Mutating a minibinder against a Lachnoclostridium phage protein

The target was a phage protein of the HK97 gp10 family, from Lachnoclostridium.

Target sequence: MWGDAVDVKFDYNDVIANISNELKKIPDGFEREERYALTKIGKVIKSAVEAELDVSDNTDNWKNYDGSMPYRHMRDDVNVTTKKDKSGSSYVVVGGGKLTAYKWHLVNDGTFDSKTGRRIPATRFIDNAMKKMEYKINNIVDELLIKVANGS

Starting minibinder: MEYRVRSRAEIAGVTVEVRVSDDGPPRIEVMPESIRDVLEYRVRSPAGRARVRRVAAARLGIPL

Here is the predicted structure of the unmutated complex.
Amino acid sequence: MWGDAVDVKFDYNDVIANISNELKKIPDGFEREERYALTKIGKVIKSAVEAELDVSDNTDNWKNYDGSMPYRHMRDDVNVTTKKDKSGSSYVVVGGGKLTAYKWHLVNDGTFDSKTGRRIPATRFIDNAMKKMEYKINNIVDELLIKVANGS
Amino acid sequence: MEYRVRSRAEIAGVTVEVRVSDDGPPRIEVMPESIRDVLEYRVRSPAGRARVRRVAAARLGIPL
């Protein structure tokens, strides 16, 4: 028994044992909870990207300079998709939808239009979104640990 | 089409990759095996067990 026996609703040794036992049940029992965690992480990534697009793309309500005709903003078109790999494992993809995904290269990395001489500065919104996820992803992993520890 | 890794980050032990292809736009992918790896690390390592104790204490009101 670690520490204080007075408040023994959740023994730390029991937590470790439960997590170890549930990890032994992968692939049979843990896969659903793992998929839920993947989906939640995907939503965190979506939200982080949307927040960076709000900061760096606040004038994207107009037509693009390259003549594309989207009336859908990039921040309104960030999609989370669950896919399976060759081994049958689920993974999560976050990206733009059909109308806006092509803009991701241009807006993130910037571009130079030789016809107009105009530069589109790099926003690096993808890179910046990647920097702002740690505490939320930590929380999702912690939630998964607690679910495993409870043995449900 | 084939996607290749443009960049990779480990965020809270979870591997997140930005992938690109010649034929398609970039996309962000979460590597599922890294979730199991981070859970195993937290069970087996002293640092990981300390984190489990802090999380349990915080969520269940157990003092440490």

All structures and binding outcomes here were computed, not measured.

1. The opening round tried V20E+E33L. Binder Val20, on strand 2, only grazed target His105, and Glu33, in a loop, had no consistent contact. Owing to these mutations, the predicted complex strengthened, and the variant became the running best. The pose shifted, with Leu33 settling against target Glu34, Ala37 and Leu144, while Glu20 had no steady partner. The new nonpolar packing was the likelier cause, though neither mutation was tested alone.

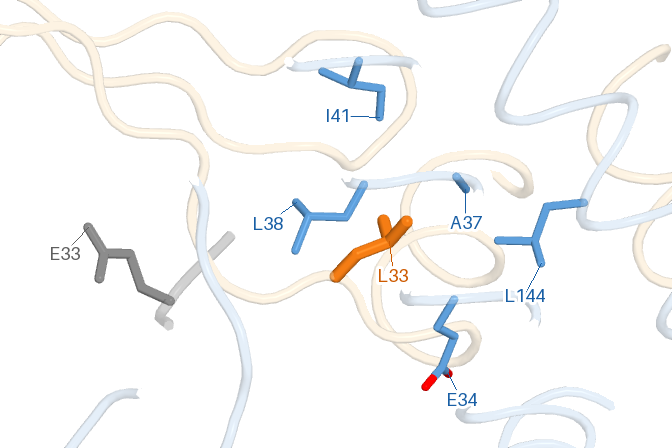
E33L near target Glu34, Ala37 and Leu144, with the old binder overlaid on the new pose (old side chain gray, new one orange, target residues blue). Each close-up shows one of several predicted models, with close polar atoms joined by dashes; some don't hold up in repeat predictions, and the text doesn't count them.

2. Next came E29Q+V38L. Binder Glu29, on strand 3, lay against target Val93, and Val38, on helix 1, against target Val141 and Leu145. Applied to this binder, the pair was predicted to be roughly neutral for binding, and it was not kept. Gln29 added target Tyr91, while Leu38 held Val141 but lost Leu145. Small gains and losses may have cancelled.

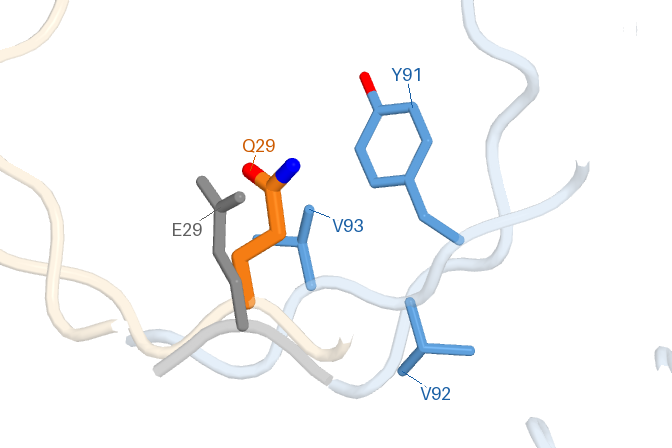
E29Q beside target Tyr91, Val92 and Val93.

3. R27E+L33N changed binder Arg27, which rested on target Val93 from strand 3, and Leu33, which touched target Glu34, Ala37 and Leu144. With these on the binder, predicted binding was down against the running best. The pose moved, and Glu27 still reached Val93, but Asn33 had no lasting contact. Like the earlier glutamate, a polar asparagine seemed a poor match for the patch leucine had covered.

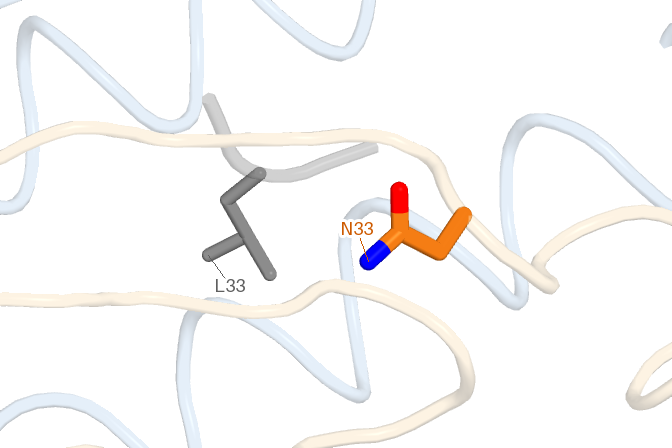
L33N, with the old binder overlaid on the new pose and no target residue close enough to draw.

4. I28Y+V30Y altered binder strand 3. Ile28 packed against target Ile45 and Ile126, and Val30 against target Leu38, Ile41 and Val92; their backbones hydrogen-bonded to target Val94 and Val92, respectively. Incorporating both tyrosines was predicted to reduce affinity sharply. In a shifted pose, Tyr28 lay by target Ala101, Tyr102 and His105, and Tyr30 took over the backbone pairing with Val94. The rings were probably too bulky for the original sites and pushed the strand out of register.

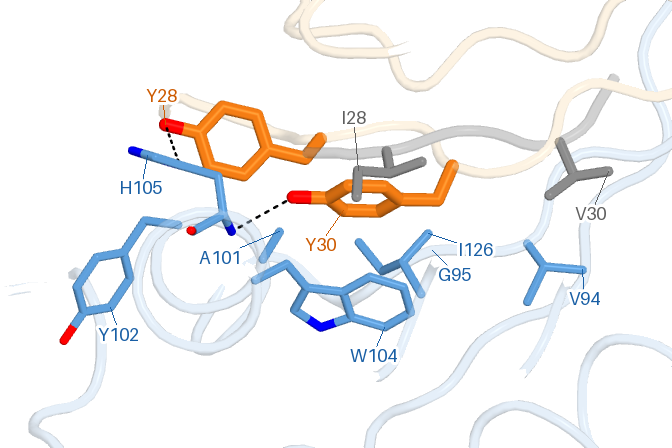
I28Y+V30Y near target Val94, Tyr102, Trp104 and His105, with the old binder overlaid on the new pose.

5. This round tested P25G+R42Q. Binder Pro25, on strand 3, touched target Ala101, while Arg42, on helix 1, hydrogen-bonded to target Asn138 and formed a salt bridge with Asp142. In silico, the pair raised predicted affinity, and it joined the running best. Gly25 only brushed Ala101, and Gln42 traded the polar bonds for packing on target Leu145. These contacts did not readily explain the gain, although glycine's flexibility may have helped the strand settle.

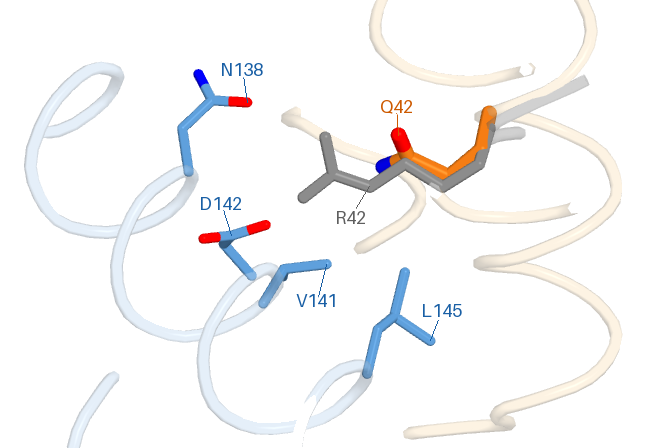
R42Q among target Asn138, Val141, Asp142 and Leu145.

6. A12H+G25L replaced binder Ala12, a loop residue against target Asn138 and Val141, and Gly25, which skimmed target Ala101. Owing to the pair, the modelled complex weakened. His12 kept the alanine's partners and hydrogen-bonded to target Asp142, and Leu25 reached target Tyr102, but binder Leu33 lost target Glu34. Fitting larger side chains here may have cost more than the added contacts returned.

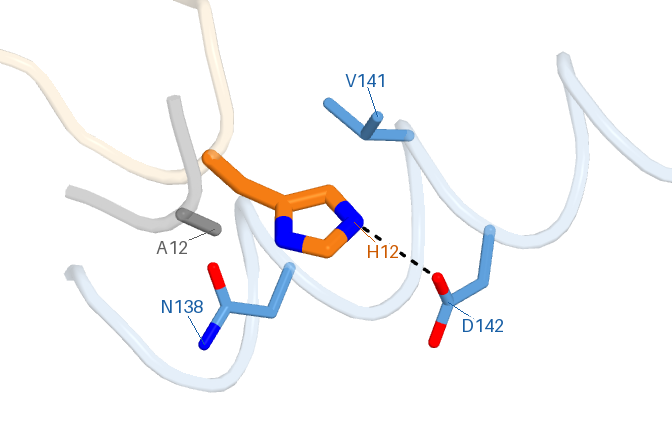
A12H beside target Asn138, Val141 and Asp142.

7. G25Y+P32S revisited binder Gly25, near target Ala101, along with Pro32, a loop residue lying on target Ser89, Ser90 and Tyr91. Applied to the running best, the mutations were predicted to be detrimental to binding. Tyr25 packed against target Ala101 and Tyr102, whereas Ser32 scarcely reached the proline's partners. Losing the ring plausibly cost both packing and loop rigidity, though bulk at position 25 could also have contributed.

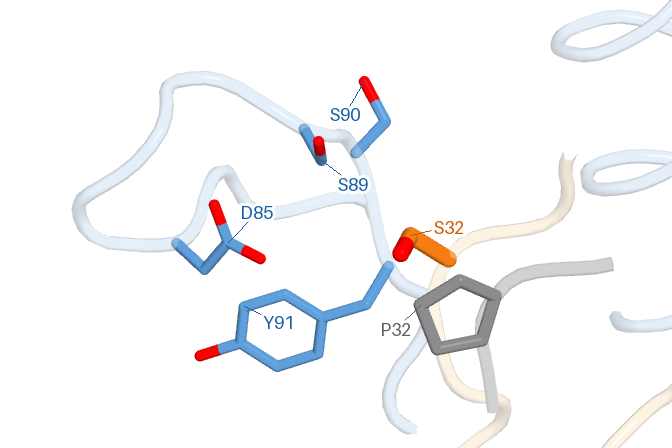
P32S near target Asp85, Ser89, Ser90 and Tyr91.

8. R6L+I11E fell on binder strand 1. Arg6 formed a salt bridge with target Asp109, close to the like-charged target Arg124, and Ile11 leaned on target Glu134 and Ile137. With this pair on the binder, predicted binding fell below the running best. Leu6 had no steady contact. Glu11 kept the packing and hydrogen-bonded to target Asn138, but put a negative charge beside Glu134. The lost bridge, the new repulsion or both could have been responsible.

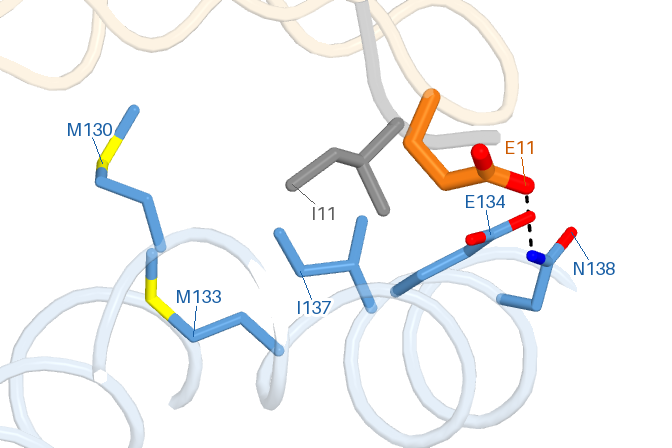
I11E beside target Glu134, Ile137 and Asn138.

9. In E29H+R51H, binder Glu29 had been touching target Val93, and Arg51, on helix 2, had been packing on target Asp142 and Leu145, with a salt bridge to the aspartate. Incorporating the histidines was expected to reduce affinity. His29 stayed on Val93, but His51 had no stable partner. Histidine is shorter than arginine and mostly uncharged, so the missing bridge was the natural suspect.

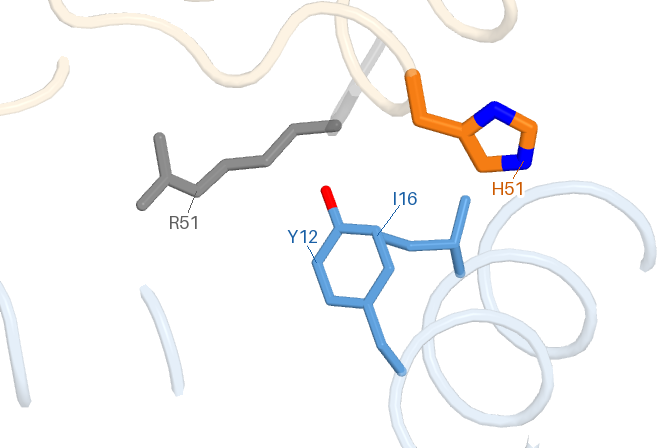
R51H with target Tyr12 and Ile16, the old binder overlaid on the new pose.

10. M31V+R59G followed. Binder Met31, in a loop, lightly touched target Leu38 and Tyr91, and Arg59, on helix 2, lay against target Phe30. In silico, the mutations lowered expected affinity. Val31 just grazed Tyr91, Gly59 just grazed target Ala149 and Ser152, and neighbouring binder Ala58 lost its packing on Ala149. Glycine removed a long packing side chain and may also have loosened the helix.

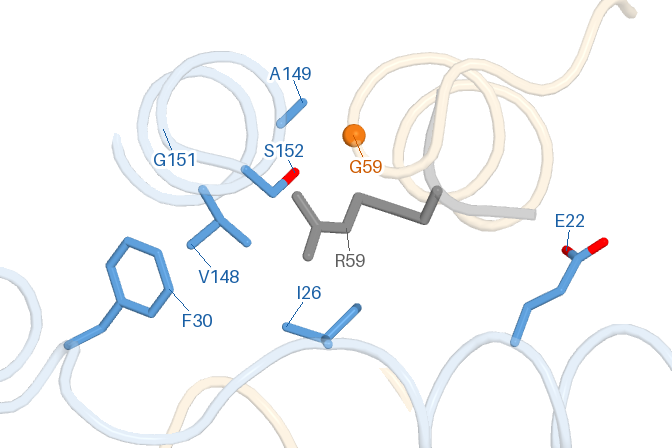
R59G near target Phe30, Val148, Ala149 and Ser152.

11. R27H+I28W returned to binder strand 3. Arg27 touched target Val93 near the like-charged Lys83, and Ile28 sat against target Ile45 and Ile126. Owing to these mutations, the complex was predicted to weaken. His27 kept Val93, and Trp28 preserved the backbone bond to target Val94 while extending its packing to target Val49, Trp104, Ala129 and Met130. The contacts alone did not explain the loss, but crowding would fit both this result and the earlier tyrosine at position 28.

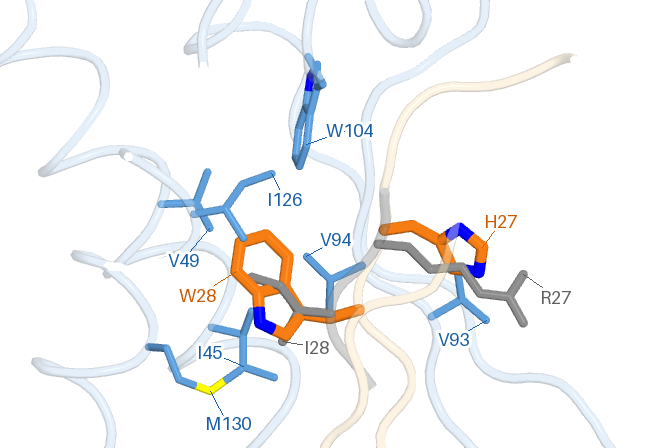
R27H+I28W among target Ile45, Val93, Val94, Trp104 and Ile126.

12. L39F+E40G changed binder helix 1, where Leu39 contacted target Ile16, Ile19 and Leu145, and Glu40 also touched Ile16. Applied to this binder, the pair was predicted to harm binding. Phe39 met target Ser20 and Leu23 instead, and Gly40 made no steady contact. Both positions thus let go of Ile16, and glycine may have destabilized the helix as well.

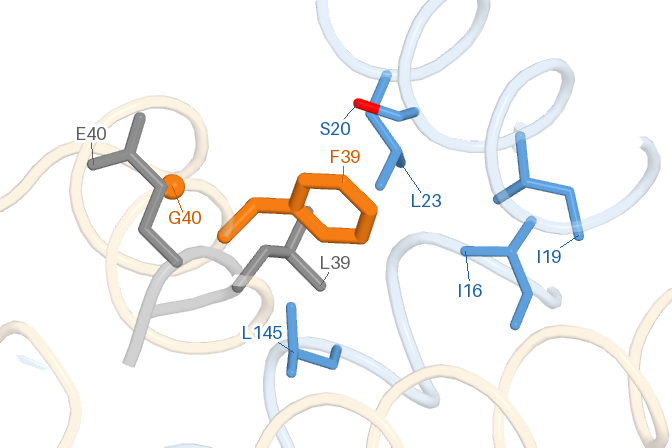
L39F+E40G near target Ile16, Ile19, Ser20, Leu23 and Leu145.

13. A12T+R49P replaced binder Ala12, against target Asn138 and Val141, and Arg49, which rested on target Tyr12 from helix 2. With these on the binder, predicted binding was far below the running best. No reliable pose emerged, so new contacts could not be assigned. Proline lacks a backbone hydrogen-bond donor and may have disturbed the helix, or branched threonine may have fitted poorly at position 12.

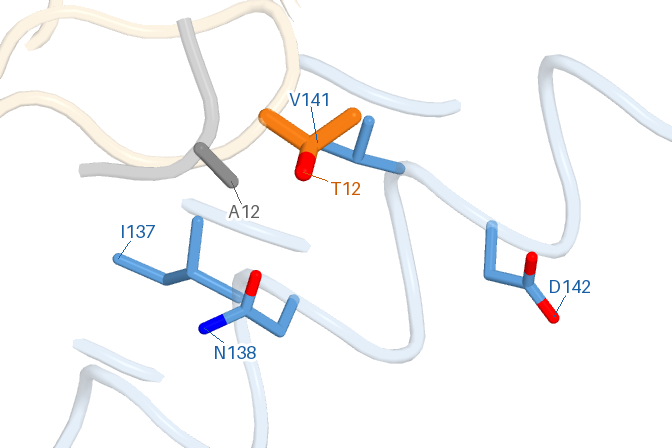
A12T near target Ile137, Asn138, Val141 and Asp142, with the variant overlaid on the earlier design's pose.

14. E29M+P32M swapped binder Glu29, on target Val93, and Pro32, on target Ser89, Ser90 and Tyr91. Incorporating the methionines reduced computed affinity. The binder shifted, placing Met29 against target Trp104, His105 and Ile126 and Met32 against Tyr91 and Val93, while binder Arg6 lost its bridge to target Asp109. The new partners suggested that strand 3 had slid along the target, perhaps because proline no longer constrained the adjoining loop.

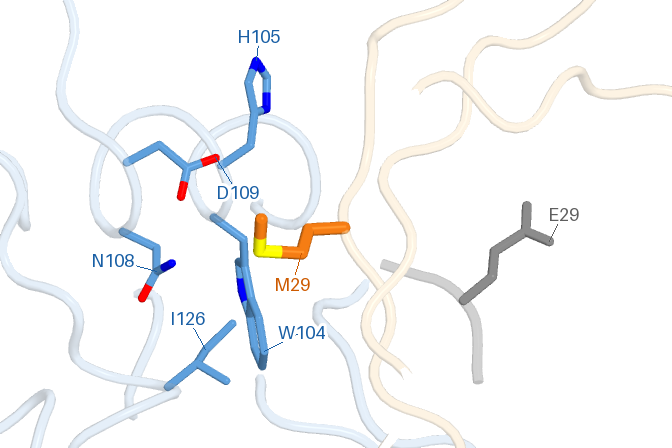
E29M near target Trp104, His105 and Ile126, with the old binder overlaid on the new pose.

15. R27L+P32R changed binder Arg27, by target Val93 and Lys83, and Pro32, still on target Ser89 to Tyr91. In silico, the pair was expected to lower affinity. The pose moved, with Leu27 on target His105 and Arg32 on Tyr91 alone, and the bridge from binder Arg6 to target Asp109 was again lost. This fitted a positioning role for Pro32, although it was never mutated by itself.

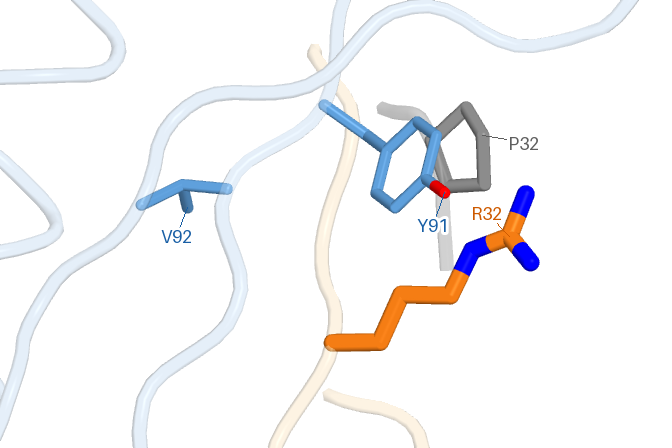
P32R beside target Tyr91 and Val92, with the old binder overlaid on the new pose.

16. P26Q+R53E involved binder Pro26, on strand 3 against target Trp104, His105 and Ile126, and Arg53, on helix 2, which packed on and hydrogen-bonded to target Tyr12. Owing to the pair, the modelled complex strengthened, giving a new running best. Gln26 kept His105 and Ile126 and hydrogen-bonded to target Asp109, while the backbone of binder Gly24 gained a bond to His105. Glu53 engaged Tyr12 much as arginine had, so the new bonds around position 26 were the likelier, though unproven, explanation.

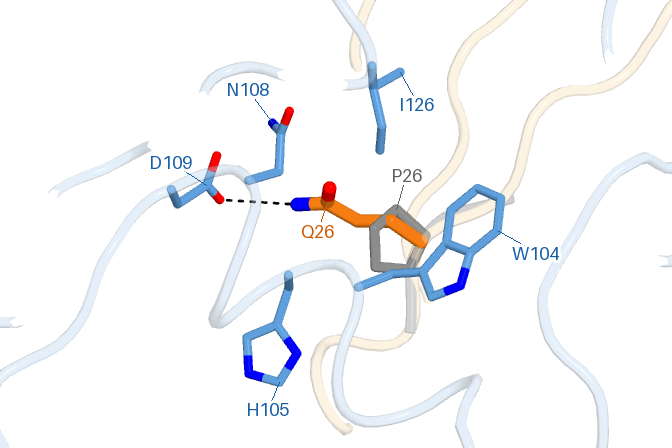
P26Q among target Trp104, His105, Asp109 and Ile126.

17. E40V+A58L replaced binder Glu40, on helix 1 against target Ile16, and Ala58, on helix 2 against target Ala149. Applied to the running best, the mutations were predicted to be detrimental to binding. Val40 lost steady contact, Leu58 reached only Ala149, and binder Leu33 came away from target Ala37 and Leu38. Valine's shorter reach and weaker helix preference may have mattered, or the larger leucine may have nudged the binder aside.

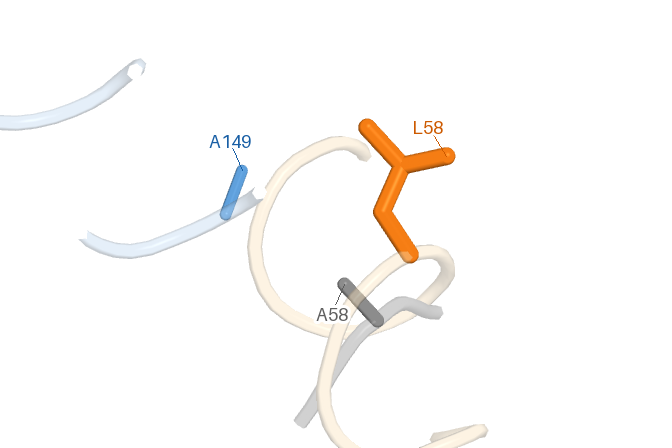
A58L beside target Ala149.

The best design overall came from round 16 and carried V20E+P25G+P26Q+E33L+R42Q+R53E. It was predicted to bind far better than the starting design, with a confidently modelled interface.

Final sequence: MEYRVRSRAEIAGVTVEVRESDDGGQRIEVMPLSIRDVLEYQVRSPAGRARVERVAAARLGIPL

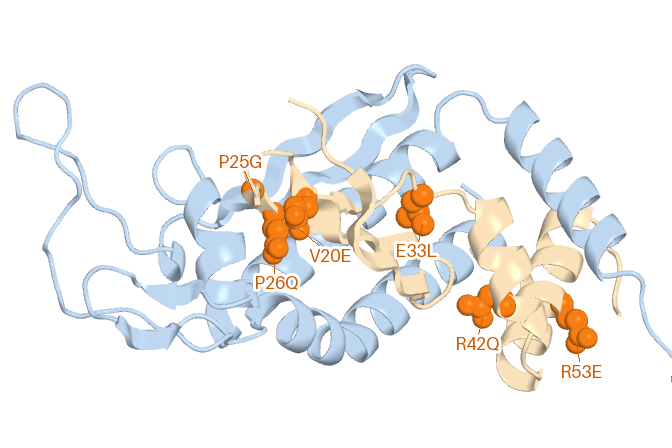
The whole final complex, with the target pale blue, the binder pale orange and the side chains that differ from the start as orange spheres.

Because mutations always came in pairs, the preferences of single positions remained inferences. The predictions favored a binder whose strand 3 paired backbone to backbone with target Val92 and Val94. Medium-sized aliphatic side chains, binder Ile28 and Val30, suited the hydrophobic surface formed by target Leu38, Ile41, Ile45 and Ile126. At one end of that strand, the favored binder had a small Gly25 and a hydrogen-bonding Gln26 facing target Asp109. Past the other end, it had a rigid Pro32 on target Ser89 to Tyr91 and a nonpolar Leu33 by target Ala37.

Around this core, the predictions favored keeping binder Ile11 on target Ile137, a small Ala12 by target Val141, and Leu39 and Glu40 on target Ile16. They also favored arginines at binder positions 6 and 51, bridging to target Asp109 and Asp142, although the bridge from position 42 was dispensable.

The predictions went against variants with aromatics at binder positions 28 and 30, larger residues at 12 or 25, a polar residue at 33, an acid facing target Glu134, replacements for Arg27 or Pro32, or new glycines or prolines in the helices. Extra contacts alone were a poor guide, since several larger side chains touched more of the target in designs predicted to bind less well.